Scientist: The target is the Veg protein: MAKSILEIKQELEGRVGQRVLVTAQAGRKRVAKHHGVLSKTYPAIFVVHVNEGQGQISRISYSYTDLLTQNISIDFEDEEAQA

The starting design is a 77-residue minibinder: SRIAEYALSRDEDIVEGSEIKAEQLERRVRRGEPISPRLVAVLRYLRRLVRRRIRGRTRRRLVRRINRVLRLVRRAQ

The two are predicted to dock like this:
């Protein structure tokens, strides 16, 4: 069964500051991938600071609903470094 | 679930989150990028929170900004 928005928000709140990979559907079986840091959770959205390259940092917001519907996925990269 | 989120949210987070999302959607429109109905729905939900919880000049400013962005979206469609 799918998680609730509150459960998703609570899980993300516990991981603020961690490095993430956000994978978003781009259509025709294509995906866009963004490496960043989970910066903060808000009502309805969370924010990732993404390194765009060439010293540019973007602030991108995503919705919890997009995680519920699997239009995006989020992977926490720092967990793989814990051994 | 949305009721619990509303009850736990702080006013400054509502303000900041609304500004962030309005800016993001405005930039997408200006770049000619696709705007899904879900993005619009999120901004409308944030406008509702602002109307319920935020007072004074900040409330008026945010509602006006959000309404302007929503008009830009309609014109782009």
């Amino acid at each position: 069964m799918a998680k609730s928005i509150l459960e998703i928000k609570q899980e993300l709140e516990g991981r603020v500051g961690q490095r993430v990979l956000v994978t978003a559907q781009a259509g025709r079986k294509r995906v866009a991938k963004h490496h960043g840091v989970l910066s903060k959770t808000y009502p309805a959205i969370f924010v990732v600071h993404v390194n765009e390259g060439q010293g540019q940092i973007s602030r991108i917001s995503y919705s919890y609903t997009d995680l519920l519907t699997q239009n995006i996925s989020i992977d926490f990269e720092d967990e793989e470094a814990q051994a | 679930s949305r009721i619990a989120e509303y009850a736990l949210s702080r006013d400054e987070d509502i303000v900041e989150g609304s500004e962030i999302k309005a800016e993001q959607l405005e930039r997408r429109v200006r770049r000619g990028e696709p705007i899904s109905p879900r993005l619009v729905a999120v901004l409308r939900y944030l406008r509702r929170l602002v109307r319920r919880r935020i007072r004074g000049r900040t409330r008026r400013r945010l509602v006006r900004r959000i309404n302007r962005v929503l008009r830009l979206v309609r014109r782009a469609q």

Where do they meet?

Colleague: The binder's second helix lies across target strands bearing Lys40, Tyr42, Ile45, Val47, Arg59 and Ser61. Its third helix meets the target's Pro43–Ala44 loop and reaches Asp66 and Asn71. Every structure and outcome here is computed, not measured.

Scientist: The starting design is our parent sequence. What happens in a round pairing D13N with R38L?

Colleague: Predicted affinity falls sharply, and the model cannot place the binder reliably. Binder Asp13 and Arg38 form salt bridges with target Lys40 and Asp66, respectively. Both replacements remove a charge, so either could be responsible.

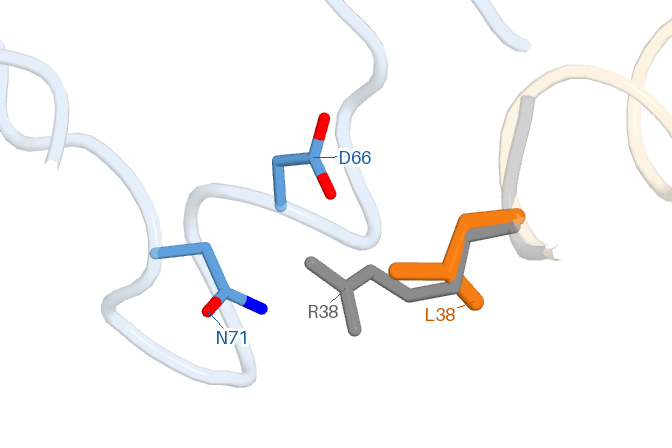
R38L on the parent's pose near Asp66 and Asn71, with the old side chain gray, the new one orange and target residues blue. Dashes in these pictures mark polar contacts in a single prediction; some don't hold up in repeat predictions, and the text doesn't count them.

Scientist: What about V42F, in the third helix?

Colleague: The calculation has no real preference, so the parent sequence stays. Phenylalanine rests against target Ala44, Ile45 and Ser63, which valine only grazes. But the binder shifts, and its Glu16 loses a salt bridge to target Lys40, so gains and losses may cancel.

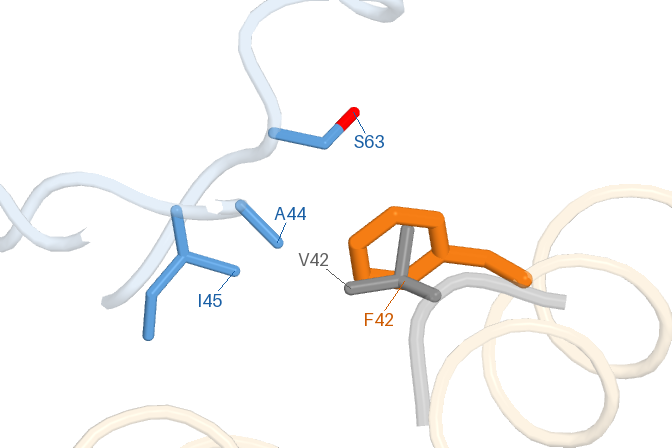
V42F beside target Ala44, Ile45 and Ser63.

Scientist: And E5I, in the first helix?

Colleague: It is far less likely to bind, by the model, with no dependable pose. The glutamate only brushes target Ile5, Pro43 and Ala44, so its contacts don't explain the loss.

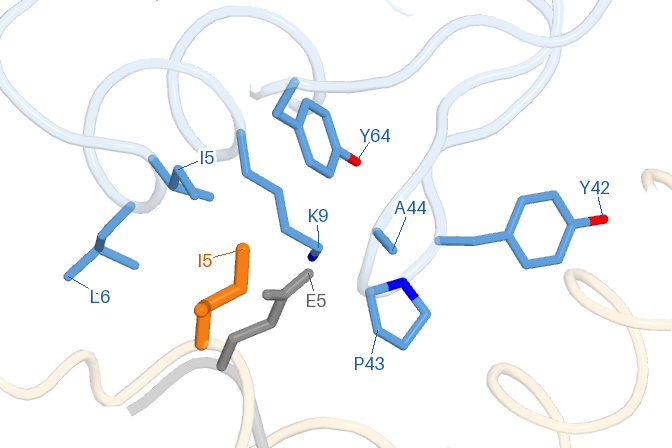
E5I near target Ile5, Pro43 and Ala44.

Scientist: How do I20A and Q24L fare together?

Colleague: The calculation strongly disfavors them and settles on no arrangement. In the second helix, Ile20 covers target Tyr42, Val47 and Arg59, while Gln24 hydrogen-bonds to target Ser61, including its backbone. Alanine would leave a gap and leucine cannot make those bonds, but the effects can't be separated.

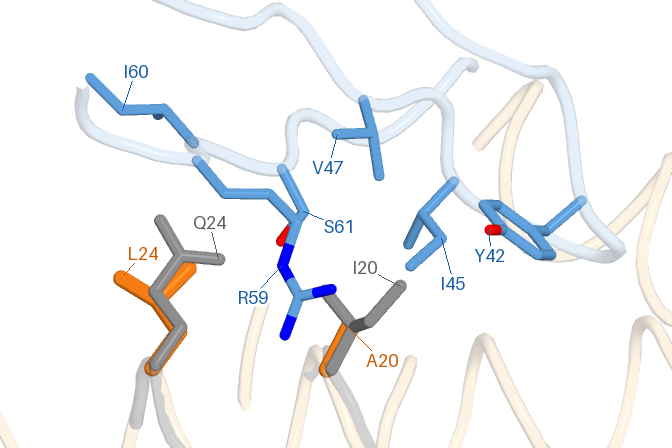
I20A and Q24L on the parent's pose, near target Tyr42, Val47, Arg59 and Ser61.

Scientist: Take E16M, on the same helix.

Colleague: Predicted affinity falls steeply, and the pose becomes uncertain. Glu16 pairs with target Lys40 and both hydrogen-bonds to and leans on target Tyr42. Methionine offers similar length without the carboxylate, suggesting that the polar tip matters.

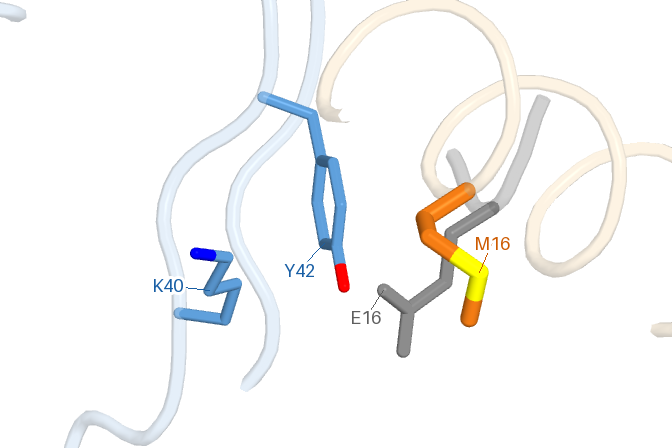
E16M beside target Lys40 and Tyr42.

Scientist: What does K21Y do?

Colleague: Predicted affinity rises, and this becomes the parent sequence. Lysine touches target Ile45 and hydrogen-bonds to target Ser61. Tyrosine gives up that bond, but its ring probably makes a better cover for the hydrophobic Ile45. Binder Val42 also settles against target Ser63.

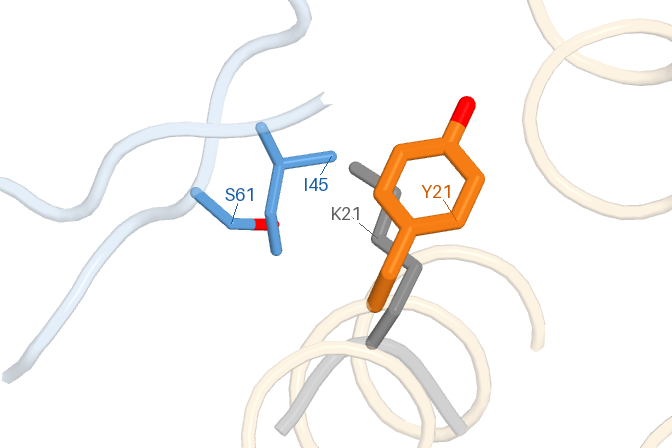
K21Y beside target Ile45 and Ser61.

Scientist: Suppose the next round combines Y21T and R38F.

Colleague: By the model, binding is much less likely, and no trustworthy complex emerges. Threonine may be too short to cover target Ile45, while phenylalanine puts a rigid ring where arginine now lies against target Thr65. Either could hurt.

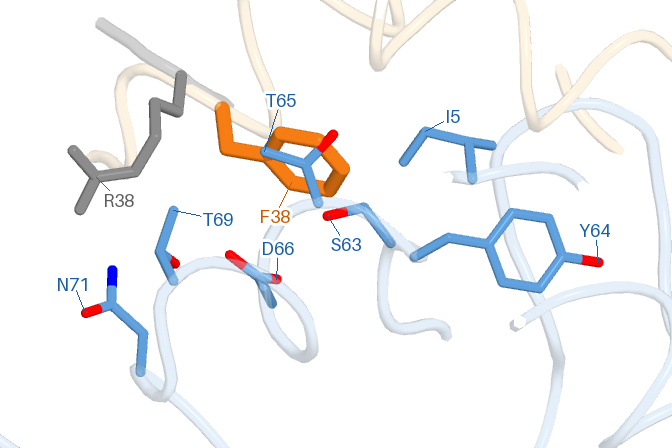
R38F on the parent's pose, near target Thr65, Asp66, Thr69 and Asn71.

Scientist: And V42T?

Colleague: The calculation favors it, so it joins Tyr21 in the parent sequence. Threonine touches target Ser63 as valine does, and binder Arg38 gains a hydrogen bond to target Asn71. A hydroxyl may suit this polar neighborhood, although no hydrogen bond from the threonine to the target appears.

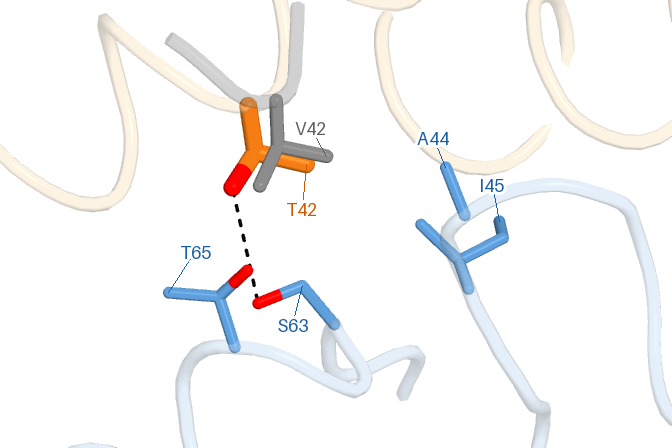
V42T near target Ala44, Ser63 and Thr65.

Scientist: What about L46T, a turn further along?

Colleague: Predicted affinity falls a long way. Leucine sits against target Ala44, which the shorter, more polar threonine hardly reaches. Binder Ile20 picks up target Ile45, but that apparently can't make up for the lost hydrophobic contact.

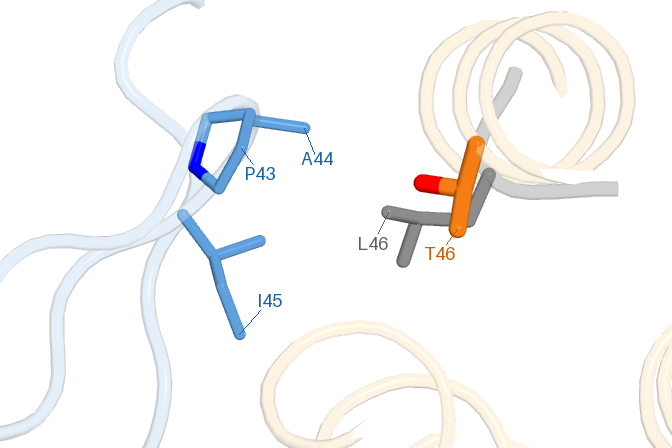
L46T beside target Pro43, Ala44 and Ile45.

Scientist: How does D11M compare?

Colleague: Predicted affinity is essentially unchanged, and the replacement isn't kept. Neither side chain at this second-helix position makes lasting contact with the target, which probably explains the indifference.

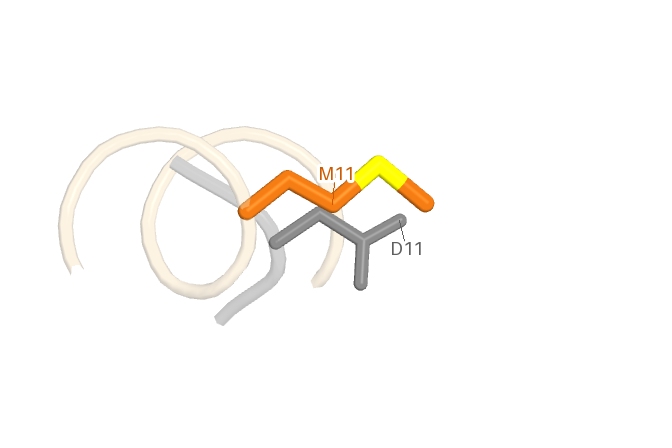
D11M, with no target residue close enough to draw.

Scientist: And L46M?

Colleague: It is disfavored by the calculation. Methionine contacts target Ile45 instead of Ala44. Binder Gln24 gains a hydrogen bond to the backbone of target Arg59, but binder Asp13 leaves target Tyr42. Taken with threonine, this suggests that leucine's shape matters as well as its hydrophobicity.

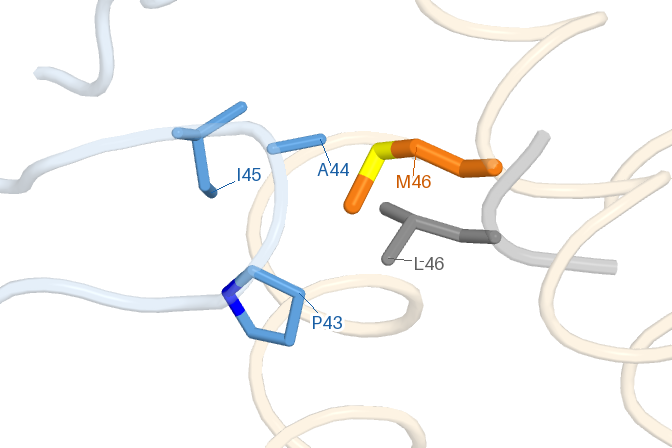
L46M beside target Pro43, Ala44 and Ile45.

Scientist: What comes of E16L with G17A?

Colleague: The pair is far less likely to bind, by the model, and has no reliable placement. Like methionine, leucine cannot reproduce Glu16's polar bonds to target Lys40 and Tyr42. Gly17 skims target Tyr42 and Ile45, where a methyl might crowd, but its share is unknown.

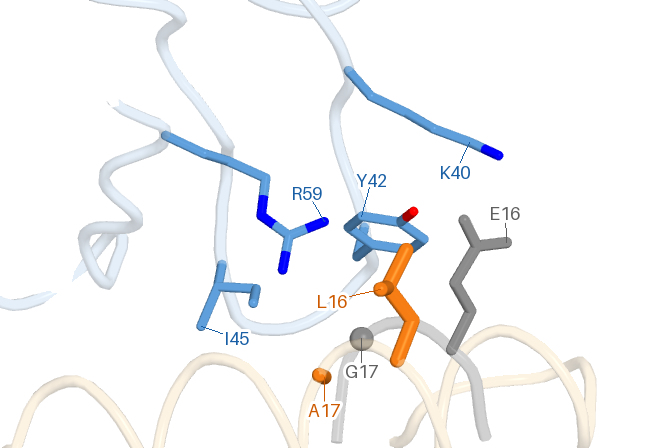
E16L and G17A near target Lys40, Tyr42 and Ile45.

Scientist: What about R38V alone?

Colleague: Predicted affinity falls. In this parent sequence, Arg38 lies along target Thr69 and Asn71 and hydrogen-bonds to both. Valine only touches target Thr65, presumably lacking the reach and polar end that this patch calls for.

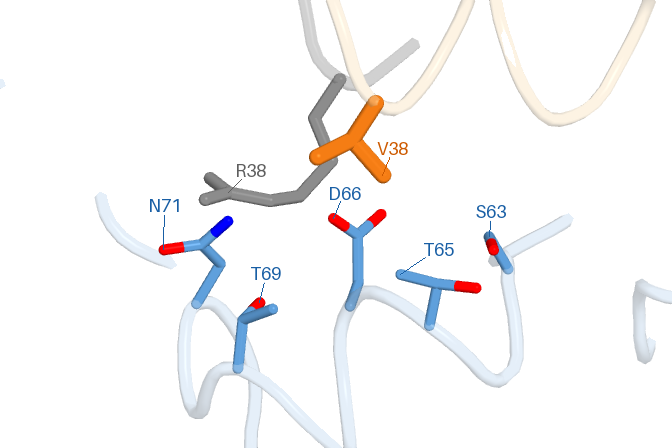
R38V near target Thr65, Thr69 and Asn71.

Scientist: And R38V together with S9L?

Colleague: The calculation disfavors that too. In a binder loop, Leu9 presses on target Pro43, which serine only grazes, and binder Glu5 gains contact with target Leu6. That doesn't appear to compensate for Arg38's missing hydrogen bonds, and binder Asp13 also slips off target Tyr42.

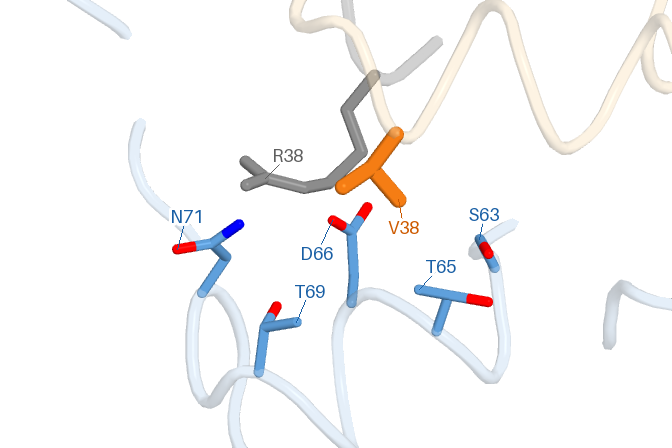
R38V near target Thr65, Thr69 and Asn71.

Scientist: How about Y21N with L46M?

Colleague: Predicted affinity falls drastically, leaving no convincing pose. Methionine alone, which gives up leucine's contact with target Ala44, costs less. Swapping the ring over target Ile45 for a small polar amide therefore probably adds to the damage.

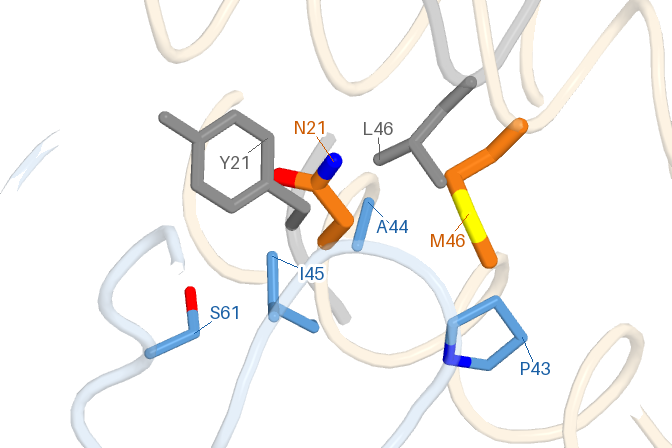
Y21N and L46M near target Ala44, Ile45 and Ser61.

Scientist: What does I20L do?

Colleague: It is strongly disfavored by the calculation. Leucine keeps target Tyr42 but trades Val47 for Ile45, and the binder shifts. Binder Arg28 gains a salt bridge to target Asp66, but binder Arg10 approaches the like-charged target Lys40, and the Arg38–Asn71 and Thr42–Ser63 contacts disappear. Isoleucine's branching seems to keep the helix in register.

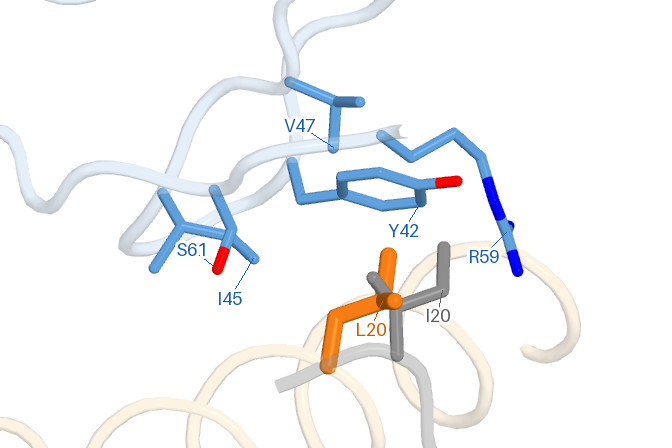
I20L near target Tyr42, Ile45 and Val47.

Scientist: And I20K with R28Y?

Colleague: By the model, binding becomes much less likely, and the pose is unresolved. Lysine would bring a positive charge onto target Tyr42 and Val47, close to Arg59. Binder Arg28 has no persistent target contact, so position 20 is the likelier cause, though this round doesn't isolate it.

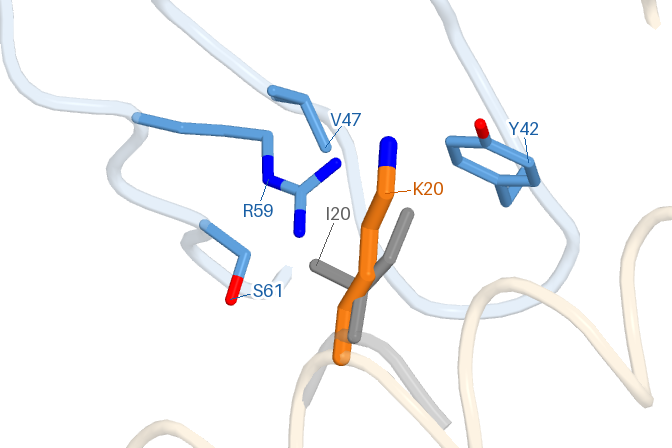
I20K on the parent's pose, near target Tyr42, Val47 and Arg59.

Scientist: What about R28M with R44K?

Colleague: Predicted affinity rises, and both enter the parent sequence. They sit in the second and third helices, and neither position holds a target contact before or after. The contacts don't explain the gain, and neither replacement can take the credit alone.

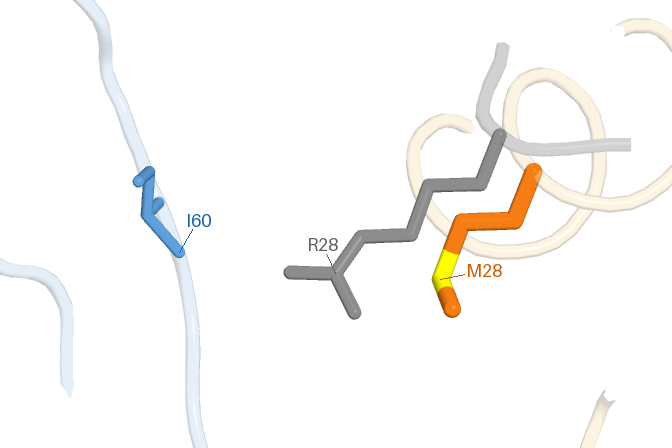
R28M near target Ile60.

Scientist: Which design is best overall?

Colleague: The one carrying K21Y, V42T, R28M and R44K. It has a confidently modelled interface and is far more likely to bind than the start, by the model.

Its sequence is: SRIAEYALSRDEDIVEGSEIYAEQLERMVRRGEPISPRLVATLKYLRRLVRRRIRGRTRRRLVRRINRVLRLVRRAQ

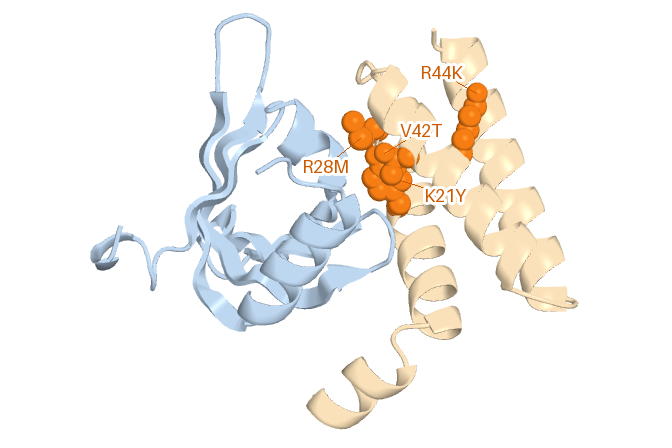
The whole final complex, with the target pale blue, the binder pale orange and side chains that differ from the start as orange spheres.

Scientist: So what does this target want from a binder?

Colleague: The predictions favor closely fitted hydrophobic side chains in the middle: binder Ile20 on target Tyr42 and Val47, Tyr21 on target Ile45, and Leu46 on target Ala44. Around them they favor polar partners: Glu16 at target Tyr42 near Lys40, a long Arg38 reaching target Thr69 and Asn71, and a small Thr42 against target Ser63.

Binder Asp13 and Glu23 also pair with target Lys40 and Arg59, and Gln24 hydrogen-bonds to target Ser61, though no round tests these individually.

The calculations argue against hydrophobic replacements at binder positions 5, 16 and 38, against small polar residues at 46 and probably 21, and against even similar-sized swaps at 20 and 46.